The target is a DUF1018 domain-containing protein from Flavobacteriales.

Target sequence: MITTDQIKTIQTIFSSKKKLDRDERLAYISGFFQQDIKSLKDLTKIQAIHLTRHLNGEETKQFQIYAYFDTQNPQHRALLARCHELGWVQDDNPNFVDLNRLGAWLISKRSPVKKALQDMSHKEVSKVIFAIENMIKGKYQ

Starting nanobody, numbered sequentially along the chain: EVQLVESGGGLVQTGDSLRLSCAASGSDVSIDTMAWFRQAPGKQRELVARVTSDGSTYYADFAKVRFTISRDTAKQTVYLQMSSLRPEDTAVYYCAVLLGIPAYWGQGTQVTVSS

In silico complex, binder last:
Amino acid sequence: MITTDQIKTIQTIFSSKKKLDRDERLAYISGFFQQDIKSLKDLTKIQAIHLTRHLNGEETKQFQIYAYFDTQNPQHRALLARCHELGWVQDDNPNFVDLNRLGAWLISKRSPVKKALQDMSHKEVSKVIFAIENMIKGKYQ
Amino acid sequence: EVQLVESGGGLVQTGDSLRLSCAASGSDVSIDTMAWFRQAPGKQRELVARVTSDGSTYYADFAKVRFTISRDTAKQTVYLQMSSLRPEDTAVYYCAVLLGIPAYWGQGTQVTVSS
Repeated sequence: MITTDQIKTIQTIFSSKKKLDRDERLAYISGFFQQDIKSLKDLTKIQAIHLTRHLNGEETKQFQIYAYFDTQNPQHRALLARCHELGWVQDDNPNFVDLNRLGAWLISKRSPVKKALQDMSHKEVSKVIFAIENMIKGKYQ
Repeated sequence: EVQLVESGGGLVQTGDSLRLSCAASGSDVSIDTMAWFRQAPGKQRELVARVTSDGSTYYADFAKVRFTISRDTAKQTVYLQMSSLRPEDTAVYYCAVLLGIPAYWGQGTQVTVSS
């Protein structure tokens, strides 16, 4: 669920950069996500991150949304750890996983489960982790 | 928020053994993957071994016979026992906690293996 700090950040960006009223902001956000968004409180934490980056002009990372994850989900944490092992990290921030690269892979032909990470069941995430682990074996053999 | 301190590196001879240690502080890392990477001059940083929270391990091919990774969860410490060291093992060895965003890395400890 979106946090109070994320809501405040988004509201500040909209008031300073877009000059939109509440209804115009919600229409903008609904178009951005292709969903009927009636309140900022309806966004997930990950949607808030993606929207914030988009509003700040970071929209060249079109596949990131598929790799958004739950930081409290142990399987998601394990998958991110495997990405560090592959070296799928940001060029300018190598301590951070490159979510755009992971997201692009998740919807590609090579992924065993072609959907966004947040939409995957536990069993489906396990298949993805196994596939990534096989790639790691190939890299370090 | 997590600080990693490696120790145990040094200059050794071919065939020697060496034990690297890495202690994590600042936050509880008991549910996270801990790992060792290495980087030789002019080469990319490469995975040596990892150990998951449930104790499962993985080793790169060059390491799986000669190196053993282990962790002491109560001490938040990961170890790399290296045996039968060779000159090609010469590198800076980095400890890591691989979790979400960001990963945390130690400063590195130099291992040099002479002929």

Every structure and outcome here is computed, and none is measured in an assay.

## Design 1: I31->W and G100->W

The variant with I31->W in CDR1 and G100->W in CDR3 is predicted to lose affinity relative to the starting nanobody, which remains the reference. I31 rests against target R77, whereas W31 finds no lasting partner. G100 only grazes target L80, H84 and V97, while W100 lies against target F69, T71, R77 and L80. The added surface brings no net benefit, though either tryptophan could be responsible.

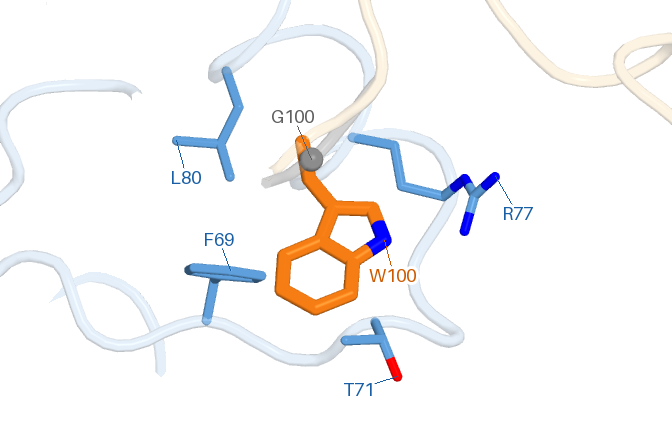
G100->W beside target F69, T71, R77 and L80, with the old residue gray, the new one orange and the target's residues blue. These views use one predicted model apiece and draw its polar contacts as dashes; some don't hold up in repeat predictions, and the text doesn't count them.

## Design 2: T33->V

Relative to the reference, T33->V in CDR1 probably binds worse, going by the prediction. T33 hydrogen-bonds to target R82, while V33 only brushes target A81, R82 and E85. Valine is about the size of threonine but has a methyl in place of the hydroxyl, so the lost hydrogen bond is the likely cause.

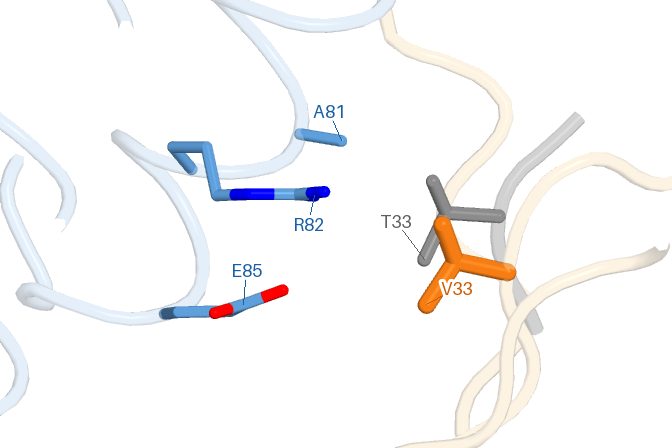
T33->V with target A81, R82 and E85.

## Design 3: A103->I

Honestly, A103->I in CDR3 looks like a big step backward in predicted binding. A103 sits against target H84 and makes a backbone-to-backbone hydrogen bond with target N95. The variant cannot be placed reliably on the target. A larger, branched side chain may not fit where the two backbones come so close.

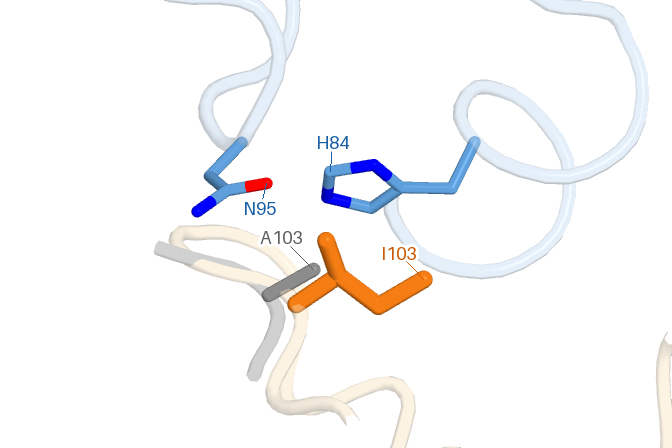
A103->I with target H84 and N95.

## Design 4: L98->F

L98->F in CDR3 is predicted to strengthen binding and becomes the reference. L98 lies against A81, H84 and E85 on a target helix, and F98 keeps A81 and H84. Elsewhere, binder D32 picks up target A78, and the backbone of binder I101 gains a hydrogen bond to target H84. The flat ring plausibly fits this helix face better and helps seat the loop.

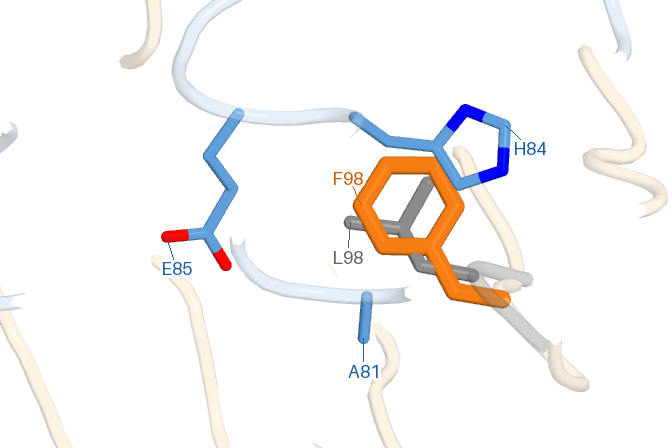
L98->F with target A81, H84 and E85.

## Design 5: D32->Y and T33->Q

The variant with D32->Y and T33->Q in CDR1 is expected to lose much of its affinity. In the reference, D32 touches target A78 and T33 hydrogen-bonds to target R82, but the variant has no dependable binding geometry. Both side chains grow and a negative charge disappears near target arginines, so crowding or poorer charge matching could be involved. The two edits cannot be separated here.

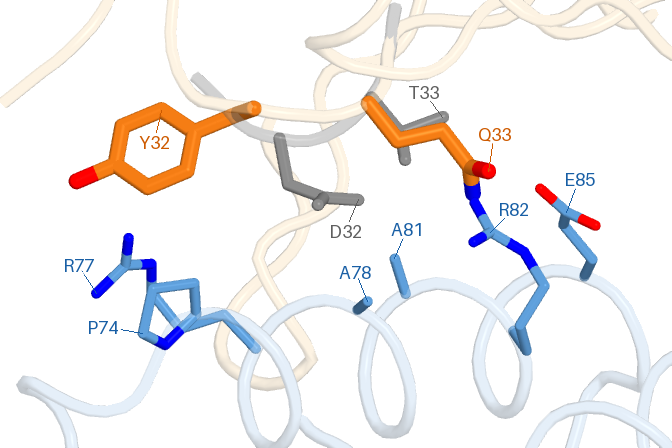
D32->Y and T33->Q laid onto the reference's pose, with target R77, A78, A81, R82 and E85.

## Design 6: S30->M and R50->P

Compared with the reference, S30->M in CDR1 plus R50->P in CDR2 is predicted to bind far worse. S30 has only a glancing contact with target R77. R50 lies against target R82 and E85 and forms salt bridges with target E85 and E133. The variant's placement is uncertain. Proline removes that charge and may distort the binder's strand, which makes it the likelier culprit, but a contribution from M30 cannot be excluded.

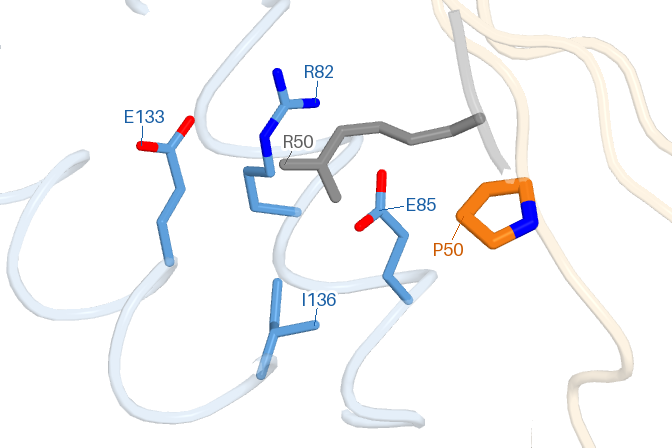
R50->P with target R82, E85, E133 and I136.

## Design 7: F98->G

F98->G looks like a major setback for modelled affinity. F98 covers target A81 and H84, and with glycine there no convincing complex emerges. Removing the side chain presumably leaves a gap over the helix and loosens CDR3, which fits the earlier gain from a ring here.

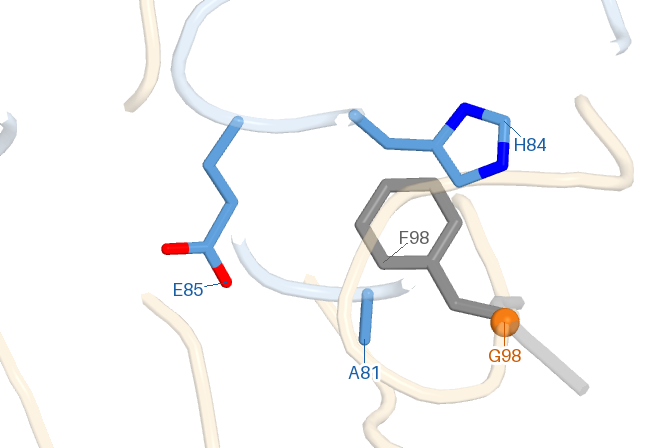
F98->G laid onto the reference's pose, with target A81, H84 and E85.

## Design 8: P102->R

P102->R in CDR3 is predicted to strengthen binding greatly and takes over as the reference. Both proline and arginine lean on target F96. Elsewhere, binder D32 shifts from target A78 to a salt bridge with target R77, and binder F98 reaches target E85. Arginine can pair favorably with an aromatic ring, and replacing proline may relax the loop, but the contacts do not explain a gain this large.

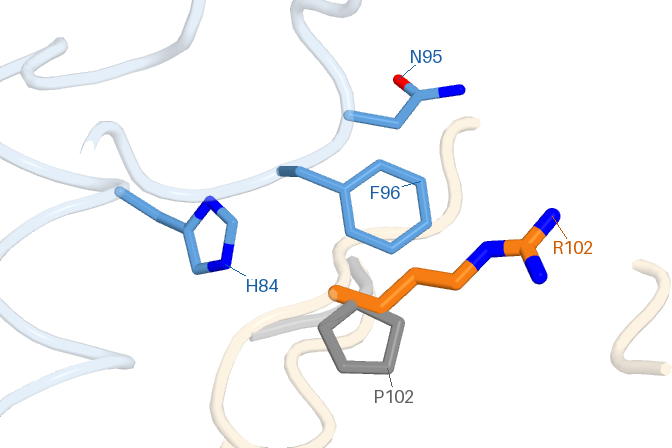
P102->R with target H84, N95 and F96.

## Design 9: V29->I and Y58->F

The variant with V29->I in CDR1 and Y58->F in CDR2 is expected to gain affinity, so the reference now includes both. Neither residue at binder position 29 keeps hold of the target. Y58 contacts target I136 and K137, and F58 adds target Y140 and Q141, perhaps because the ring settles closer without its hydroxyl.

CDR1 also shifts. Binder S30 gains a hydrogen bond to target R77, while binder D32 trades its R77 salt bridge for contact with target A78 and A81. Binder F37 loses target E85. Since I29 could act indirectly through the loop, the credit belongs to the pair.

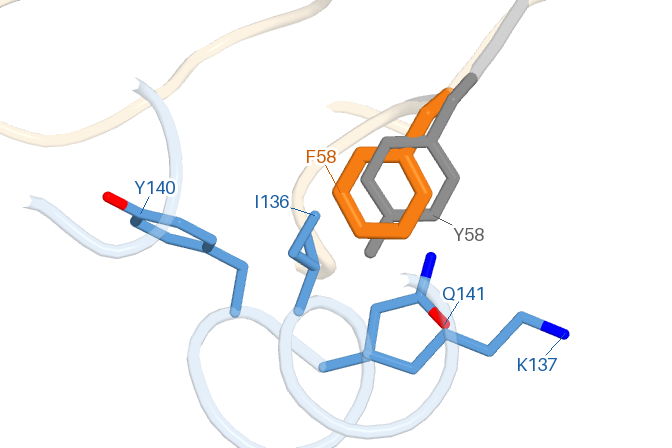
Y58->F with target I136, K137, Y140 and Q141.

## Design 10: R50->G

Relative to the reference, R50->G is predicted to bind far worse. R50 lies against target R82 and E85 and forms a salt bridge with E85, and the glycine variant finds no trustworthy position on the target. This edit stands alone, so it shows that position 50 matters in its own right. The arginine's reach and charge apparently outweigh any repulsion from target R82.

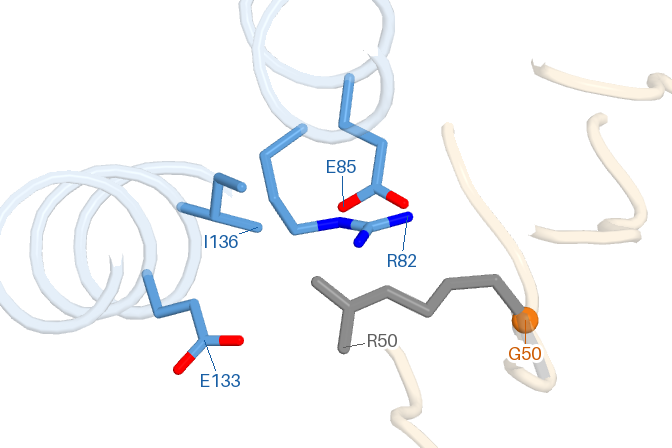
R50->G laid onto the reference's pose, with target R82, E85, E133 and I136.

## Design 11: Y59->F

Y59->F in CDR2 looks like a wash for predicted binding, and the reference keeps its tyrosine. Y59 has a backbone hydrogen bond to target Q141, while F59 has no persistent contact. The hydrogen bond between binder S30 and target R77 also disappears. Neither bond seems to contribute much.

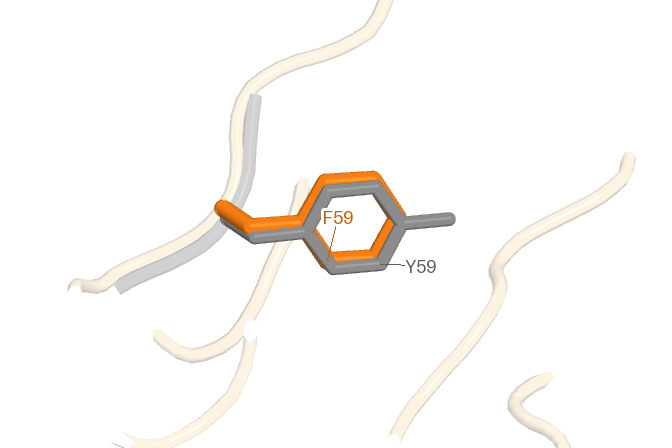
Y59->F, with no target residue close enough to be drawn.

## Design 12: I101->V

I101->V in CDR3 is predicted to leave binding about the same and is not adopted. I101 nestles among target F69, F96, V97 and L99. The shorter valine retains only F69 of that patch, and binder S30 again lets go of target R77. However, the backbone hydrogen bonds from position 101 to target H84 and V97 survive, suggesting they matter more than complete coverage of the patch.

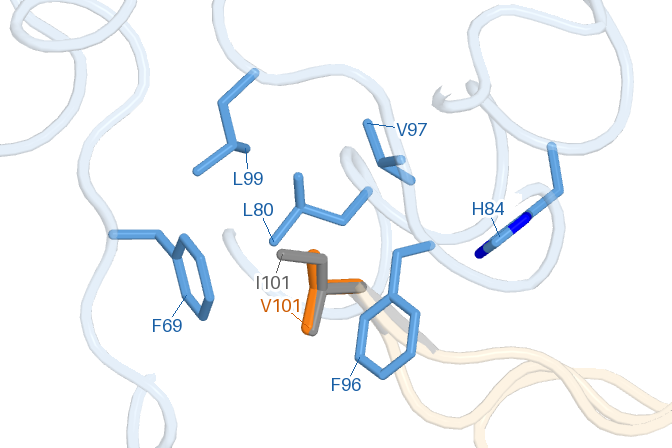
I101->V with target F69, H84, F96, V97 and L99.

## Design 13: G100->T

The G100->T variant is expected to lose affinity. T100 keeps glycine's backbone hydrogen bond to target H84 and adds contact with target F69, T71 and R77. Binder W105 gains a hydrogen bond to target N95, but binder S30 loses target R77 and binder D32 loses target A81. A side chain here may strain the turn or nudge CDR1 aside, which would also fit the tryptophan in design 1.

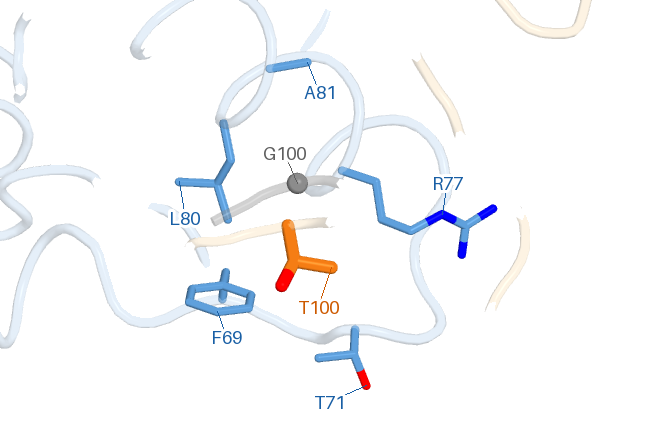
G100->T with target F69, T71, R77, L80 and A81.

## Design 14: Y59->E

Relative to the reference, Y59->E is predicted to bind about the same, so Y59 stays. The backbone hydrogen bond to target Q141 goes, and E59 makes no lasting contact. Binder F58 and K64 also lose Q141, and binder S30 loses target R77, while binder F37 and E46 pick up target E85 and Y140, respectively. With both a ring and an acid tolerated, this side chain probably lies outside the interface.

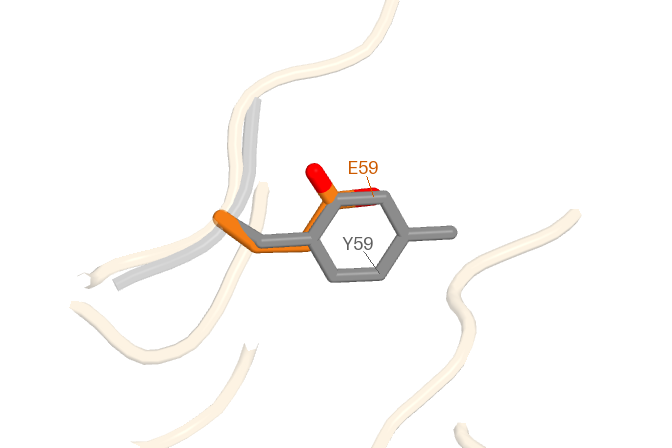
Y59->E, with no target residue near enough to be shown.

## Design 15: F58->Y and R102->L

Honestly, F58->Y with R102->L looks like a step backward in computed affinity. F58 spans target I136, K137, Y140 and Q141, whereas Y58 holds only K137. L102 keeps arginine's contact with target F96 and adds target N95. Binder E46 gains target Y140, but binder S30 and D32 lose their contacts with target R77, A78 and A81. The reduced coverage at position 58 is consistent with design 9, though losing the arginine could matter just as much.

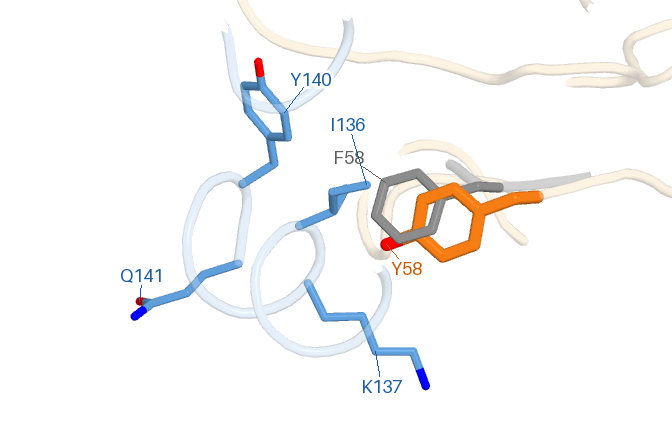
F58->Y with target I136, K137, Y140 and Q141.

## Design 16: T33->L and F98->I

T33->L with F98->I is predicted to weaken binding. L33 exchanges threonine's hydrogen bond to target R82 for contact with target A81. I98 keeps target A81 and H84 but loses the ring's contact with target E85. Binder D32 swings from target A78 and A81 back to a salt bridge with target R77. Either edit could account for the decline, since earlier designs favor both the hydroxyl at 33 and the ring at 98.

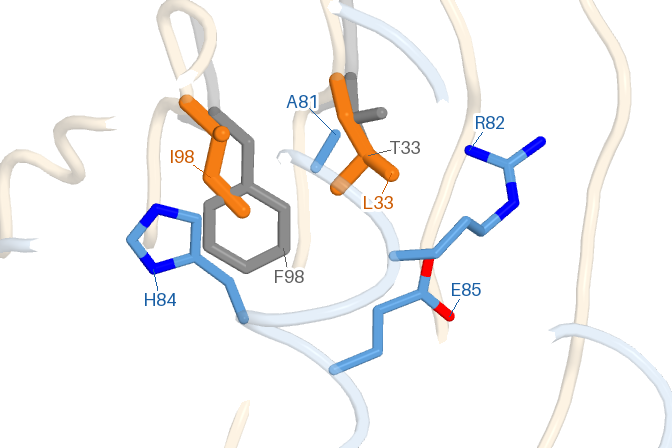
F98->I and T33->L with target A81, R82, H84 and E85.

## What the predictions favor

The best overall is design 9, which carries V29->I, Y58->F, L98->F and P102->R. It has a confidently modelled interface and is predicted to bind far better than the starting nanobody.

Final sequence: EVQLVESGGGLVQTGDSLRLSCAASGSDISIDTMAWFRQAPGKQRELVARVTSDGSTFYADFAKVRFTISRDTAKQTVYLQMSSLRPEDTAVYYCAVFLGIRAYWGQGTQVTVSS

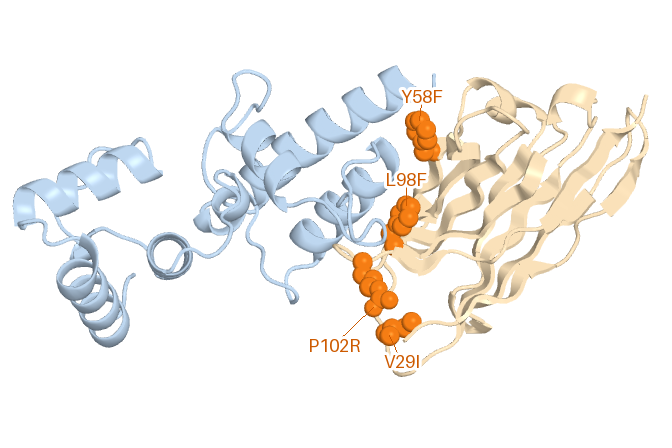
The final complex, with the target pale blue, the binder pale orange and the side chains that differ from the start as orange spheres.

The predictions favor a binder built around the target helix bearing A81, R82, H84 and E85. That helix appears to want an aromatic ring at binder position 98, a long positive side chain at 50 to pair with E85, and a small hydroxyl-bearing residue at 33 to hydrogen-bond with R82. Binder D32 also forms a salt bridge with target R82 in the final design, although it is never edited alone.

In CDR3, the favored residues are glycine at 100, isoleucine or valine at 101, arginine at 102 against target F96, and a small alanine at 103. This arrangement preserves backbone hydrogen bonds to target H84, N95 and V97. Phenylalanine at binder 58 covers the target's C-terminal end from I136 to Q141, though its benefit is only seen together with I29. Binder position 59 tolerates both replacements tried.

The edits to avoid are those that add bulk at binder 100 or 103, remove the hydroxyl at 33, or strip away the side chain at 50 or 98. Extra contact with the target is not enough by itself to improve predicted binding.